The target here is a putative AraC family transcriptional regulator from Enterobacterales, possibly only one domain of the full protein. Proteins of this family typically grip DNA through helix-turn-helix motifs. This is the chain used for design:

Target: MNNQSTFCSELINWIENNINERLHLDDIALKSGYSKWHLQRLFKNNTGISLGLFIKRRKLEFAYNDILTKKDTITEIALNYGFESLQGFTRAFTRRYQFPPSDIRKNRLRE

The binder is a nanobody, a single antibody domain that usually reaches its target through three variable loops, CDR1, CDR2 and CDR3. Residues are numbered straight along each chain, so the numbers don't follow antibody conventions. The design begins from this sequence:

Starting nanobody: EVQLVESGGGVVQPGGSLRLSCVASRIIFSILIMAWYRQTPGNQRDWLATINSEDVTAYADSVKGRFTVSRDNAKNTVYLQMNSLRPEDTALYYCRDLTFDYWGQGTLVTVSS

Predicted structure:
Amino acid sequence: MNNQSTFCSELINWIENNINERLHLDDIALKSGYSKWHLQRLFKNNTGISLGLFIKRRKLEFAYNDILTKKDTITEIALNYGFESLQGFTRAFTRRYQFPPSDIRKNRLRE
Amino acid sequence: EVQLVESGGGVVQPGGSLRLSCVASRIIFSILIMAWYRQTPGNQRDWLATINSEDVTAYADSVKGRFTVSRDNAKNTVYLQMNSLRPEDTALYYCRDLTFDYWGQGTLVTVSS
Repeated sequence: MNNQSTFCSELINWIENNINERLHLDDIALKSGYSKWHLQRLFKNNTGISLGLFIKRRKLEFAYNDILTKKDTITEIALNYGFESLQGFTRAFTRRYQFPPSDIRKNRLRE
Repeated sequence: EVQLVESGGGVVQPGGSLRLSCVASRIIFSILIMAWYRQTPGNQRDWLATINSEDVTAYADSVKGRFTVSRDNAKNTVYLQMNSLRPEDTALYYCRDLTFDYWGQGTLVTVSS
């Protein structure tokens, strides 16, 4: 495992620990010592997707996890992760996963 | 880099059982949401089951009560236990990593008498 692969794993962990905060690529770049451009290229070369797309997908997935595990309304969860409306969240979720977020809430089981 | 490999498919009689496995490599498996889908010819892939990093599961209505998804993080593996199989369960079954959007190649399940 090379230094770039280790860095990408650390970046992923950092993003996940901070996913419900405002993530700014400038802050990530400053902390890492890489330019924004180099950071994005490094991430894409090691993961196969752009850093921006990864962040968008992870926000949707953390919302997915909250729908599975929390009692908050789907609207509250969507807003918490920076979606502007339930309608916009539902469209994005359904386009991504090919079922609406309410299906997860209706059909969830612990264990 | 990332590979998802399904196994355990085969031919089974109606009412029978199969257990599918999906092994993931080169990924932080413990944080992933993993899902199972199936596809019949001429149709889109249908969602069946999801399991998150905390073993919370959800199921499509068509398989609820018959299928069980589980995971073993030590083996980087997600399972689909399929019971009470019906001819309409005949399909190509895929696992999917919902984080990086990787799909396996699929494993064929045929339910016929």

How does it sit? The modelled complex gives no placement firm enough to trust, so nobody can yet say which of its residues touch the target. What it does offer is a set of loops rich in greasy side chains: Ile31, Leu32 and Ile33 in CDR1, and Leu98 and Phe100 in CDR3. Structures and outcomes alike are computed; they express predicted interface quality, and no experiment stands behind them. Each mutant below is compared with the working design, meaning the best version so far.

The first mutant is I31F, in CDR1. It trades a compact, branched aliphatic side chain for a larger, flat aromatic one. What Ile31 touches can't be read from the model.

As a variant of the working design, I31F is predicted to be a weaker binder of the target. The mutant has no trustworthy placement either, so its contacts can't explain the drop. The added bulk may be unwelcome here. Ile31 stays.

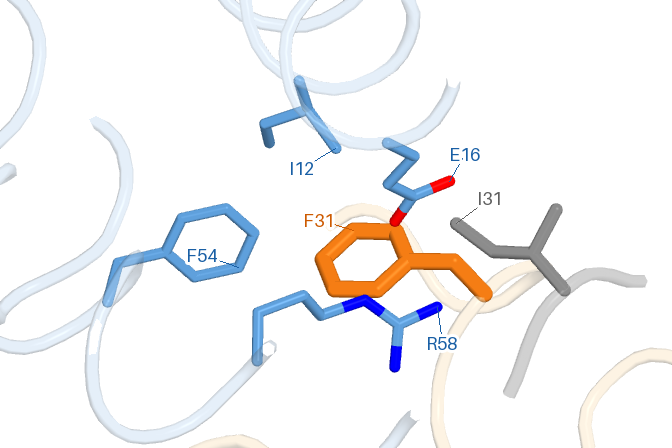
Close-up of I31F, with the old side chain in gray, the new one in orange and target residues Ile12, Glu16, Phe54 and Arg58 in blue. Each close-up shows one of several predicted models, with close polar atoms joined by dashes; the description keeps to bonds found in a majority of the models.

Next comes Y102F, near the end of CDR3. The mutation removes one hydroxyl group and leaves the aromatic ring. The role of Tyr102 at the interface is equally unclear.

Y102F, as a binder against the target, is a predicted regression from the working design. No reliable contacts come with the result. Since the hydroxyl is all that changes, it probably does something useful, whether towards the target or within the nanobody itself. Tyr102 stays.

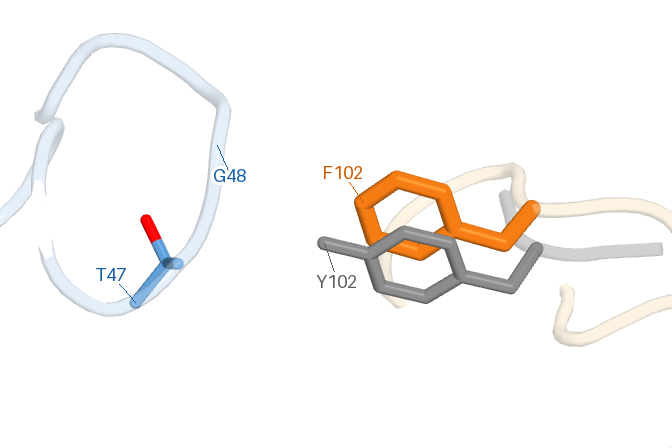
Close-up of Y102F, with target residues Thr47 and Gly48.

F100Y makes the opposite exchange two residues earlier in CDR3, adding a hydroxyl to a purely hydrophobic ring. Again, the model doesn't show what Phe100 is touching.

Swap in F100Y and the binder ends up weaker, by prediction. The new tyrosine can't be placed with confidence, but the ring is kept, so the added polarity is the likelier problem. Phe100 stays.

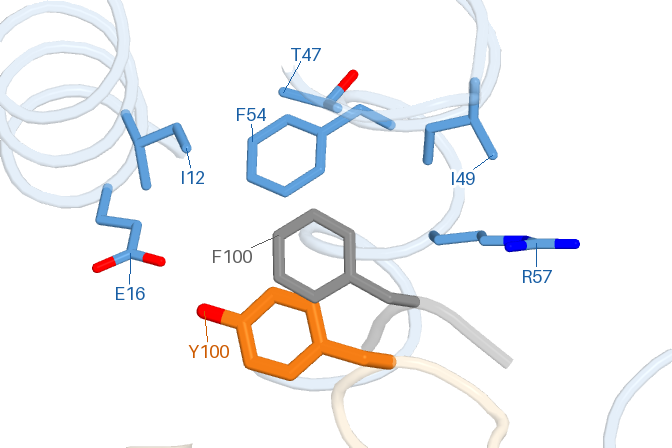
Close-up of F100Y, with target residues Ile12, Glu16, Thr47, Ile49, Phe54 and Arg57.

L98I, also in CDR3, is a subtle mutation. Leucine and isoleucine have the same atoms and similar greasiness, but isoleucine branches closer to the backbone. The surroundings of Leu98 are not yet known.

The L98I mutant is judged against the working design, and its predicted binding comes out worse. There are no dependable contacts to consult. With hydrophobicity nearly constant, side-chain shape is the plausible cause. Leu98 stays.

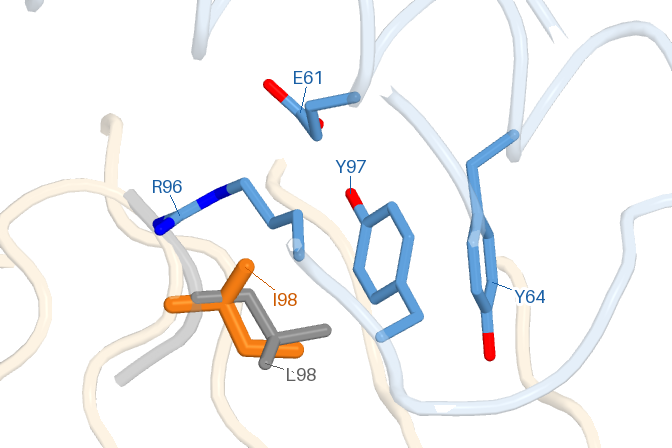
Close-up of L98I, with target residues Glu61, Tyr64, Arg96 and Tyr97.

N52Q moves to CDR2. Both side chains end in the same amide group, and glutamine simply holds it on a longer arm. Any partner Asn52 has on the target is still hidden.

As a variant of the working design, N52Q is a weaker binder in the model's estimate. The contacts remain unreadable, but the chemistry is otherwise so alike that the extra length is the natural suspect. Asn52 stays.

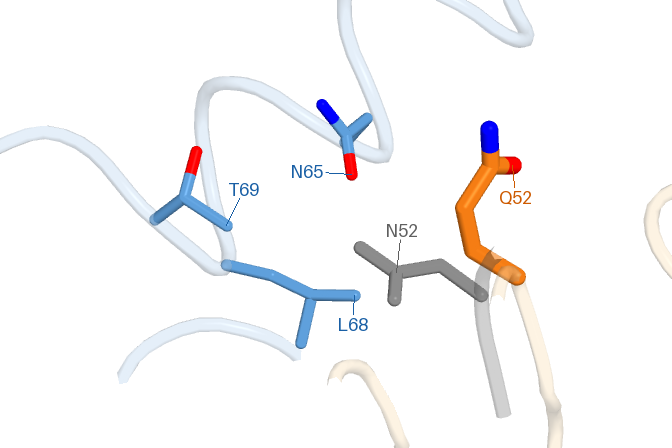
Close-up of N52Q, with target residues Asn65, Leu68 and Thr69.

The next mutant combines three mutations, I31F + L98V + F100W. CDR1 gains an aromatic ring, while CDR3 gets a smaller aliphatic side chain at 98 and a larger aromatic at 100. None of the three original residues has a contact that can be trusted.

I31F + L98V + F100W is a predicted step back from the working design. I31F is already unfavorable alone, but the shares of L98V and F100W can't be separated, and the uncertain placement doesn't help. All three original residues stay.

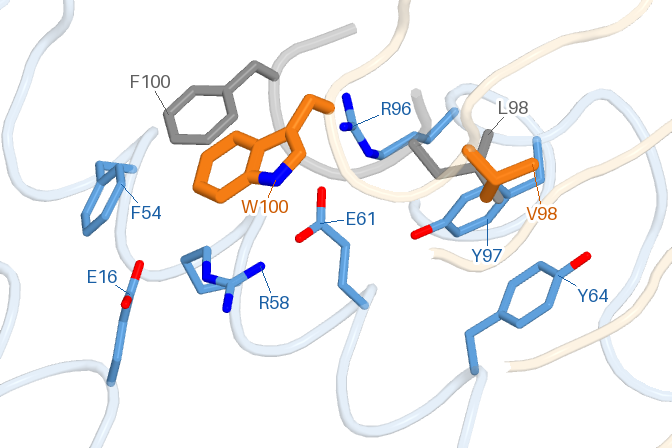
Close-up of F100W and L98V, with target residues Glu16, Phe54, Arg58, Glu61, Tyr64, Arg96 and Tyr97.

I33L returns to CDR1 with another exchange between aliphatic side chains of equal size. As before, the contacts of Ile33 are unknown.

Swap in I33L and the binder is expected to bind about as well as the working design. No firm placement emerges for Leu33. The simplest reading is that position 33 accepts either of these similar hydrophobic side chains. With nothing gained, Ile33 stays for now.

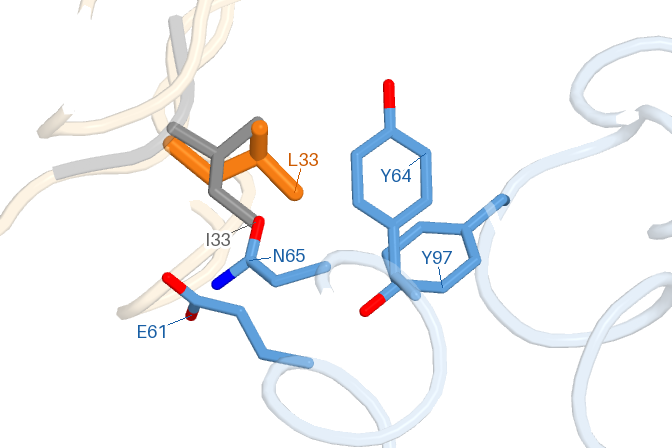
Close-up of I33L, with target residues Glu61, Tyr64, Asn65 and Tyr97.

T57F + A58S + D101W spreads its changes over two loops. In CDR2, a small polar residue becomes a large aromatic and an alanine gains a hydroxyl. In CDR3, an acidic side chain gives way to a big, uncharged indole. The model can't say what the three originals touch.

The triple mutant is judged against the working design, and its predicted binding is worse. The loss of Asp101's negative charge is one possible cause, but nothing here isolates it from the other two mutations. The working design remains unchanged.

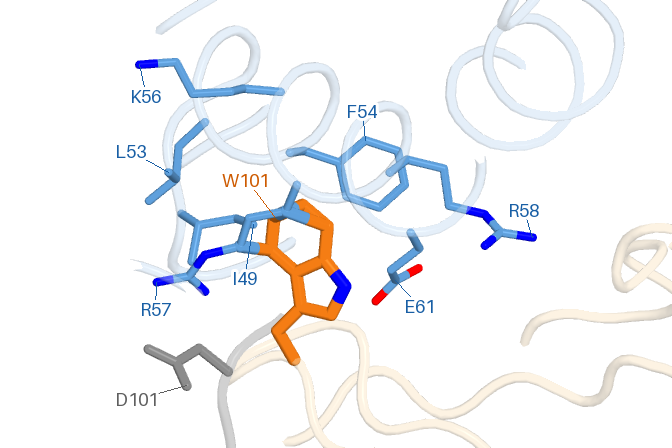
Close-up of D101W, with target residues Ile49, Leu53, Phe54, Lys56, Arg57, Arg58 and Glu61.

L98F goes back to CDR3 and replaces the aliphatic side chain of Leu98 with an aromatic ring. The working design still offers no reliable view of what Leu98 meets.

As a variant of the working design, L98F is predicted to be a far stronger binder of the target. The complex now settles into a placement that can be read. Phe98 packs against the target's Glu61, Tyr97 and Phe99, and its backbone hydrogen-bonds to the target's Arg96. An aromatic side chain probably suits this spot because two of its neighbors are aromatic themselves. L98F is carried forward.

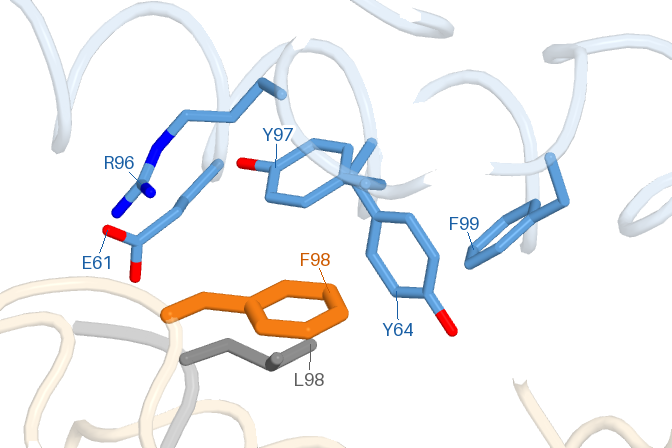
Close-up of L98F, with target residues Glu61, Tyr64, Arg96, Tyr97 and Phe99.

With the interface visible, the next mutant is I33L + N52T + E54Q. In the working design, Ile33 packs against the target's Glu61 and Tyr64, and Asn52 hydrogen-bonds to Asn65. Glu54, in CDR2, has no lasting contact with the target. The mutations keep 33 aliphatic, shorten the polar side chain at 52 and remove the negative charge at 54.

I33L + N52T + E54Q is a predicted improvement on the working design. Leu33 keeps both neighbors and adds Tyr97. Thr52 still hydrogen-bonds to Asn65 and now packs against it and Tyr64, while Gln54 gains both packing and a hydrogen bond with Asn65. Nearby, the binder's Ser53 picks up hydrogen bonds to Glu61. A neutral amide at 54 may suit the polar Asn65 better than a charged acid, but the three mutations arrive together and share the credit. All three are carried forward.

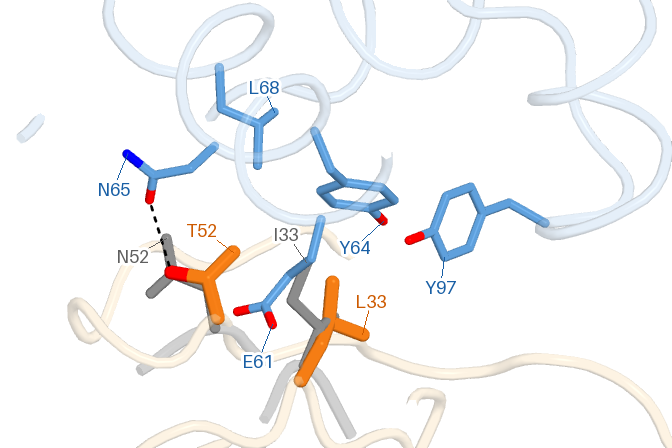
Close-up of I33L and N52T, with target residues Glu61, Tyr64, Asn65, Leu68 and Tyr97.

V56F + F100Y + D101E follows. Val56, in CDR2, packs against the target's Leu68 and Thr69. Phe100 lies against Ile49 and Phe54, and Asp101 forms salt bridges with Arg57 and Arg96. The mutations enlarge the first side chain, add a hydroxyl to the second and lengthen the acid at the third.

Swap in all three and the binder ends up far weaker, according to the prediction. Oddly, the direct contacts survive: Phe56 and Tyr100 keep the same neighbors, and Glu101 keeps both salt bridges. The losses are elsewhere, in Ser53's hydrogen bonds to Glu61 and the one from Tyr59's backbone to Asn107. Some rearrangement may be to blame, but the contacts don't show which mutation causes it. None is kept.

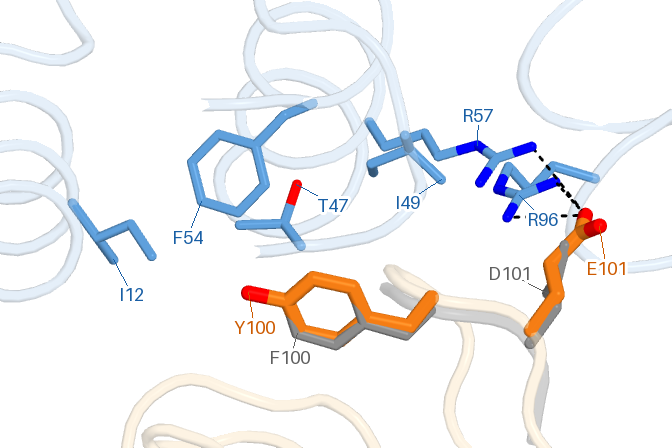
Close-up of F100Y and D101E, with target residues Ile12, Thr47, Ile49, Phe54, Arg57 and Arg96.

F29Y adds a hydroxyl to an aromatic residue in CDR1. In the working design, Phe29 has no steady contact with the target.

The F29Y mutant is judged against the working design, and its predicted binding is about equivalent. Tyr29 does pack against the target's Cys8, Ser9, Ile12 and Thr47. At the same time, the binder's Ile28 loses Ile12, and Ile31 loses Glu16 and Phe54. These gains and losses may roughly cancel. Phe29 stays.

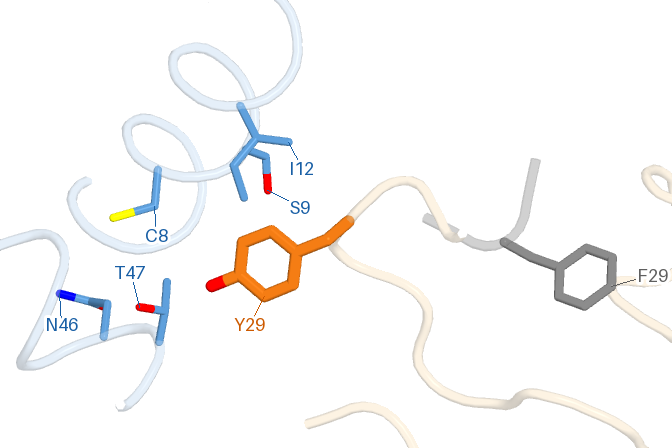
Close-up of F29Y, with the earlier binder laid onto the new pose and target residues Cys8, Ser9, Ile12, Asn46 and Thr47.

F98E tests the CDR3 aromatic with an acidic side chain. Phe98 packs against the target's Arg96 and Tyr97, and its backbone hydrogen-bonds to Arg96. A negative charge near an arginine could look attractive on paper.

As a variant of the working design, F98E is a far weaker binder by prediction. The backbone hydrogen bond to Arg96 survives, but the packing on Arg96 and Tyr97 disappears, and no salt bridge takes its place. The loss of hydrophobic, aromatic contact is the likely reason. Phe98 stays.

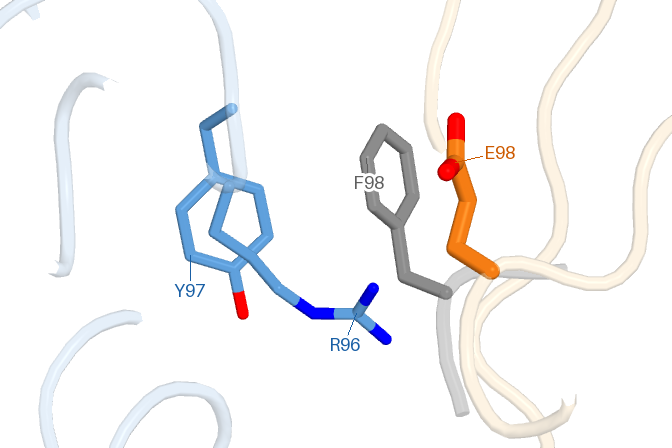
Close-up of F98E, with target residues Arg96 and Tyr97.

T52R puts a long, positively charged side chain in CDR2. Thr52 packs against the target's Tyr64 and Asn65 and hydrogen-bonds to Asn65.

T52R is, by prediction, a large regression from the working design. Arg52 still packs against Asn65, but the hydrogen bond and the contact with Tyr64 are gone. Such a long, charged side chain is probably a poor substitute for a short polar one here. Thr52 stays.

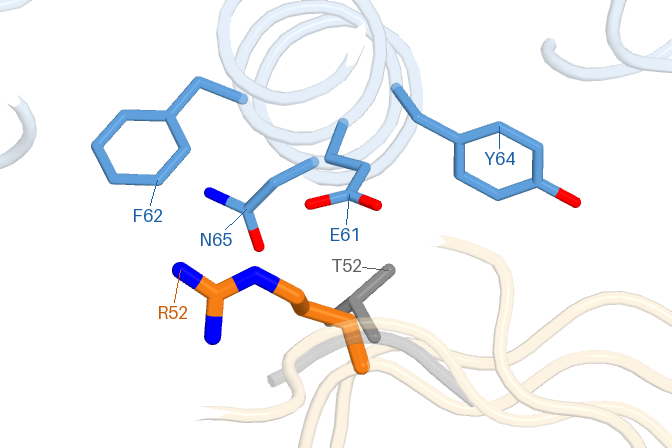
Close-up of T52R, with target residues Glu61, Phe62, Tyr64 and Asn65.

Y59L + F98K + F100H changes three aromatics at once. Tyr59, in CDR2, packs against the target's Leu109, and its backbone hydrogen-bonds to Asn107. Phe98 covers Arg96 and Tyr97, while Phe100 rests on Ile49 and Phe54. The replacements are an aliphatic, a positively charged side chain and a more polar ring.

Swap in this trio and the binder ends up far weaker in the prediction. The model no longer commits to a placement, so there are no new contacts to compare. Giving up so much aromatic surface probably hurts, though the damage can't be divided among the three. All are dropped.

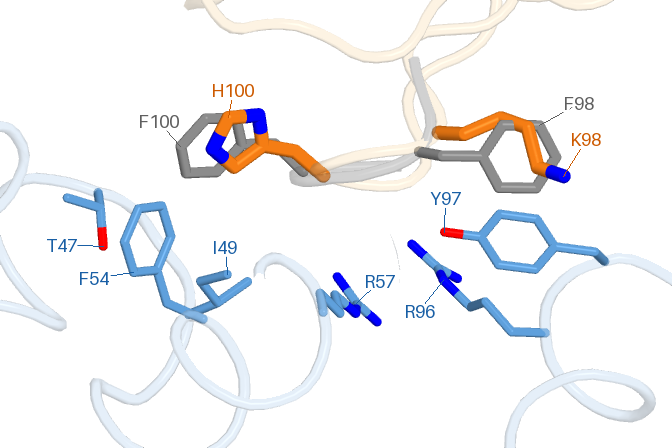
Close-up of F100H and F98K, with the mutant laid onto the earlier design's pose and target residues Thr47, Ile49, Phe54, Arg57, Arg96 and Tyr97.

T50F replaces a small polar residue in CDR2 with a large hydrophobic one. Thr50 both packs against the target's Tyr64 and hydrogen-bonds to it.

The T50F mutant is judged against the working design, and its predicted binding is far worse. Phe50 keeps the packing on Tyr64 but loses the hydrogen bond, which a phenylalanine side chain can't make. Around it, Leu33 loses Tyr64, Val56 loses Thr69 and Tyr59's backbone loses Asn107. The new side chain is probably too large and too greasy for this position. Thr50 stays.

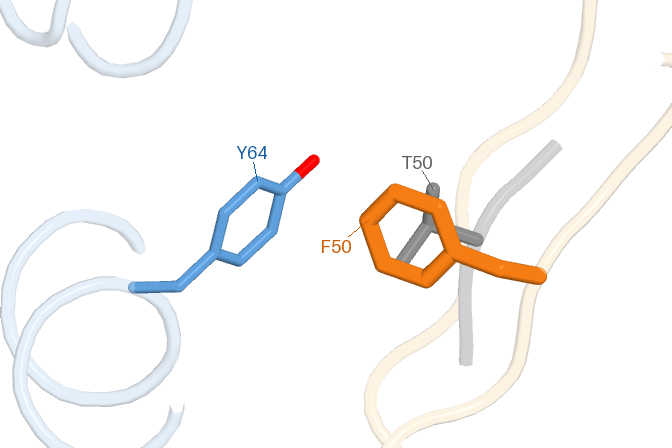
Close-up of T50F, with target residue Tyr64.

F98R brings a positive charge to position 98. The residue it replaces, Phe98, packs against the target's Arg96 and Tyr97 and hydrogen-bonds to Arg96 through its backbone.

As a variant of the working design, F98R is a far weaker binder in the model's view. The binder shifts on the target. Arg98's backbone hydrogen-bonds to Arg57 and Arg96, but its side chain lies close to Arg96, and the packing is lost. Two positive charges side by side likely repel each other. Phe98 stays.

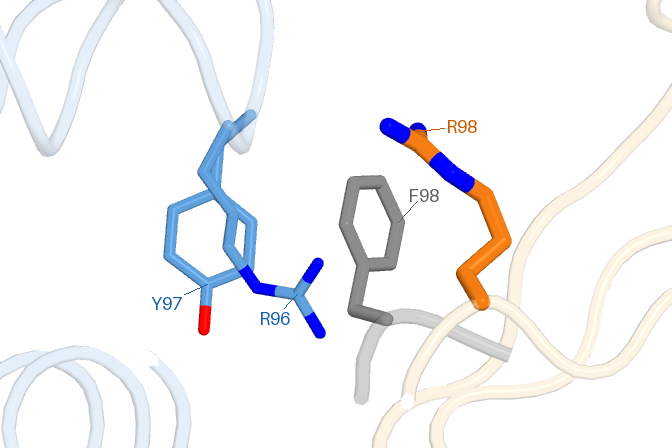
Close-up of F98R, with target residues Arg96 and Tyr97.

L32G strips the side chain from a CDR1 residue. Leu32 only grazes the target's Glu61, so little direct contact is at stake.

L32G is a predicted improvement on the working design. Gly32 makes only marginal contact with Arg58 and Glu61. Nearby, Phe29 gains packing on Ile12, while Ile28 and Ile31 lose some of theirs. These mixed changes don't explain the gain; a greasy side chain with little to hold may simply be dispensable. L32G is carried forward.

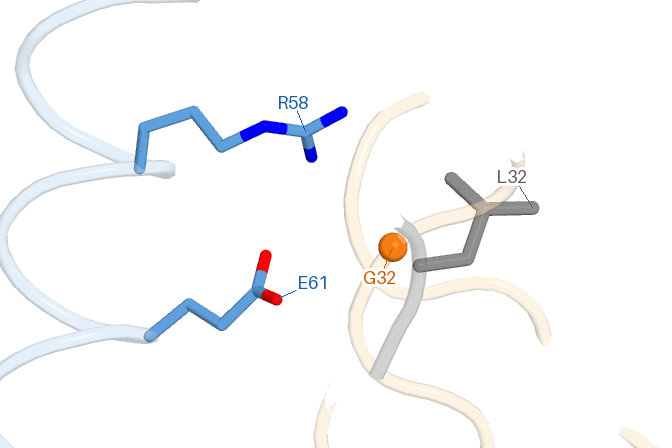
Close-up of L32G, with target residues Arg58 and Glu61.

That makes the L32G mutant the best design overall. It carries L32G + I33L + N52T + E54Q + L98F relative to the start, and its predicted binding is far better.

Final nanobody: EVQLVESGGGVVQPGGSLRLSCVASRIIFSIGLMAWYRQTPGNQRDWLATITSQDVTAYADSVKGRFTVSRDNAKNTVYLQMNSLRPEDTALYYCRDFTFDYWGQGTLVTVSS

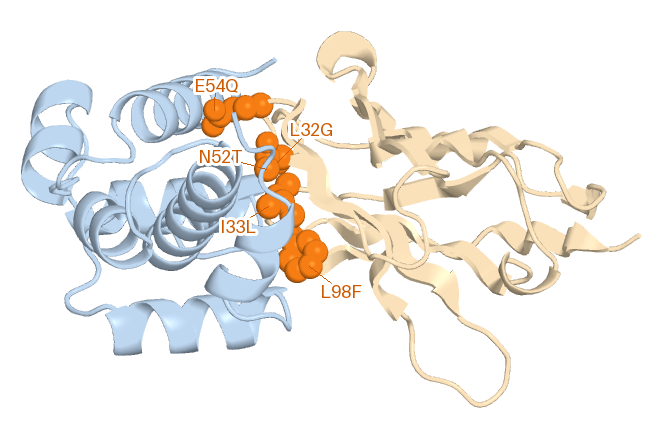
The whole final complex, with the target in pale blue, the binder in pale orange and the side chains that differ from the start as orange spheres.

What does this target want from a binder? The predictions favor an aromatic, uncharged side chain at binder position 98, beside the target's Arg96 and Tyr97. Phenylalanine is far better than leucine there, isoleucine is worse than leucine, and glutamate and arginine are both far worse than phenylalanine. This is the clearest lesson of the series.

CDR2 calls for small or neutral polar side chains facing the target's Tyr64 and Asn65. Thr50 hydrogen-bonds to Tyr64, and phenylalanine is a poor replacement. Thr52 and Gln54 both hydrogen-bond to Asn65. Arginine at 52 is strongly disfavored, and glutamine does worse than asparagine did in the starting design. The benefit of N52T and E54Q is less certain individually, because they arrive together with I33L. Between them, Ser53 hydrogen-bonds to Glu61, a contact worth preserving.

In CDR1, position 33 suits an aliphatic side chain against Glu61, Tyr64 and Tyr97, with leucine and isoleucine about equal when exchanged alone. Position 32 does better with glycine than leucine, for reasons the contacts leave open. Phenylalanine is disfavored at 31, while 29 takes phenylalanine or tyrosine equally well.

In the rest of CDR3, Phe100 packs on the target's Thr47 and Ile49, and a plain hydrophobic ring looks preferable to tyrosine. Asp101 forms salt bridges with Arg57 and Arg96, so keeping an acid is sensible, although its replacements were only tried alongside other mutations. The target's arginines are a reason to avoid more positive charge nearby; the binder's own Arg96 already sits close to the target's Arg96, and no mutation has tested that spot.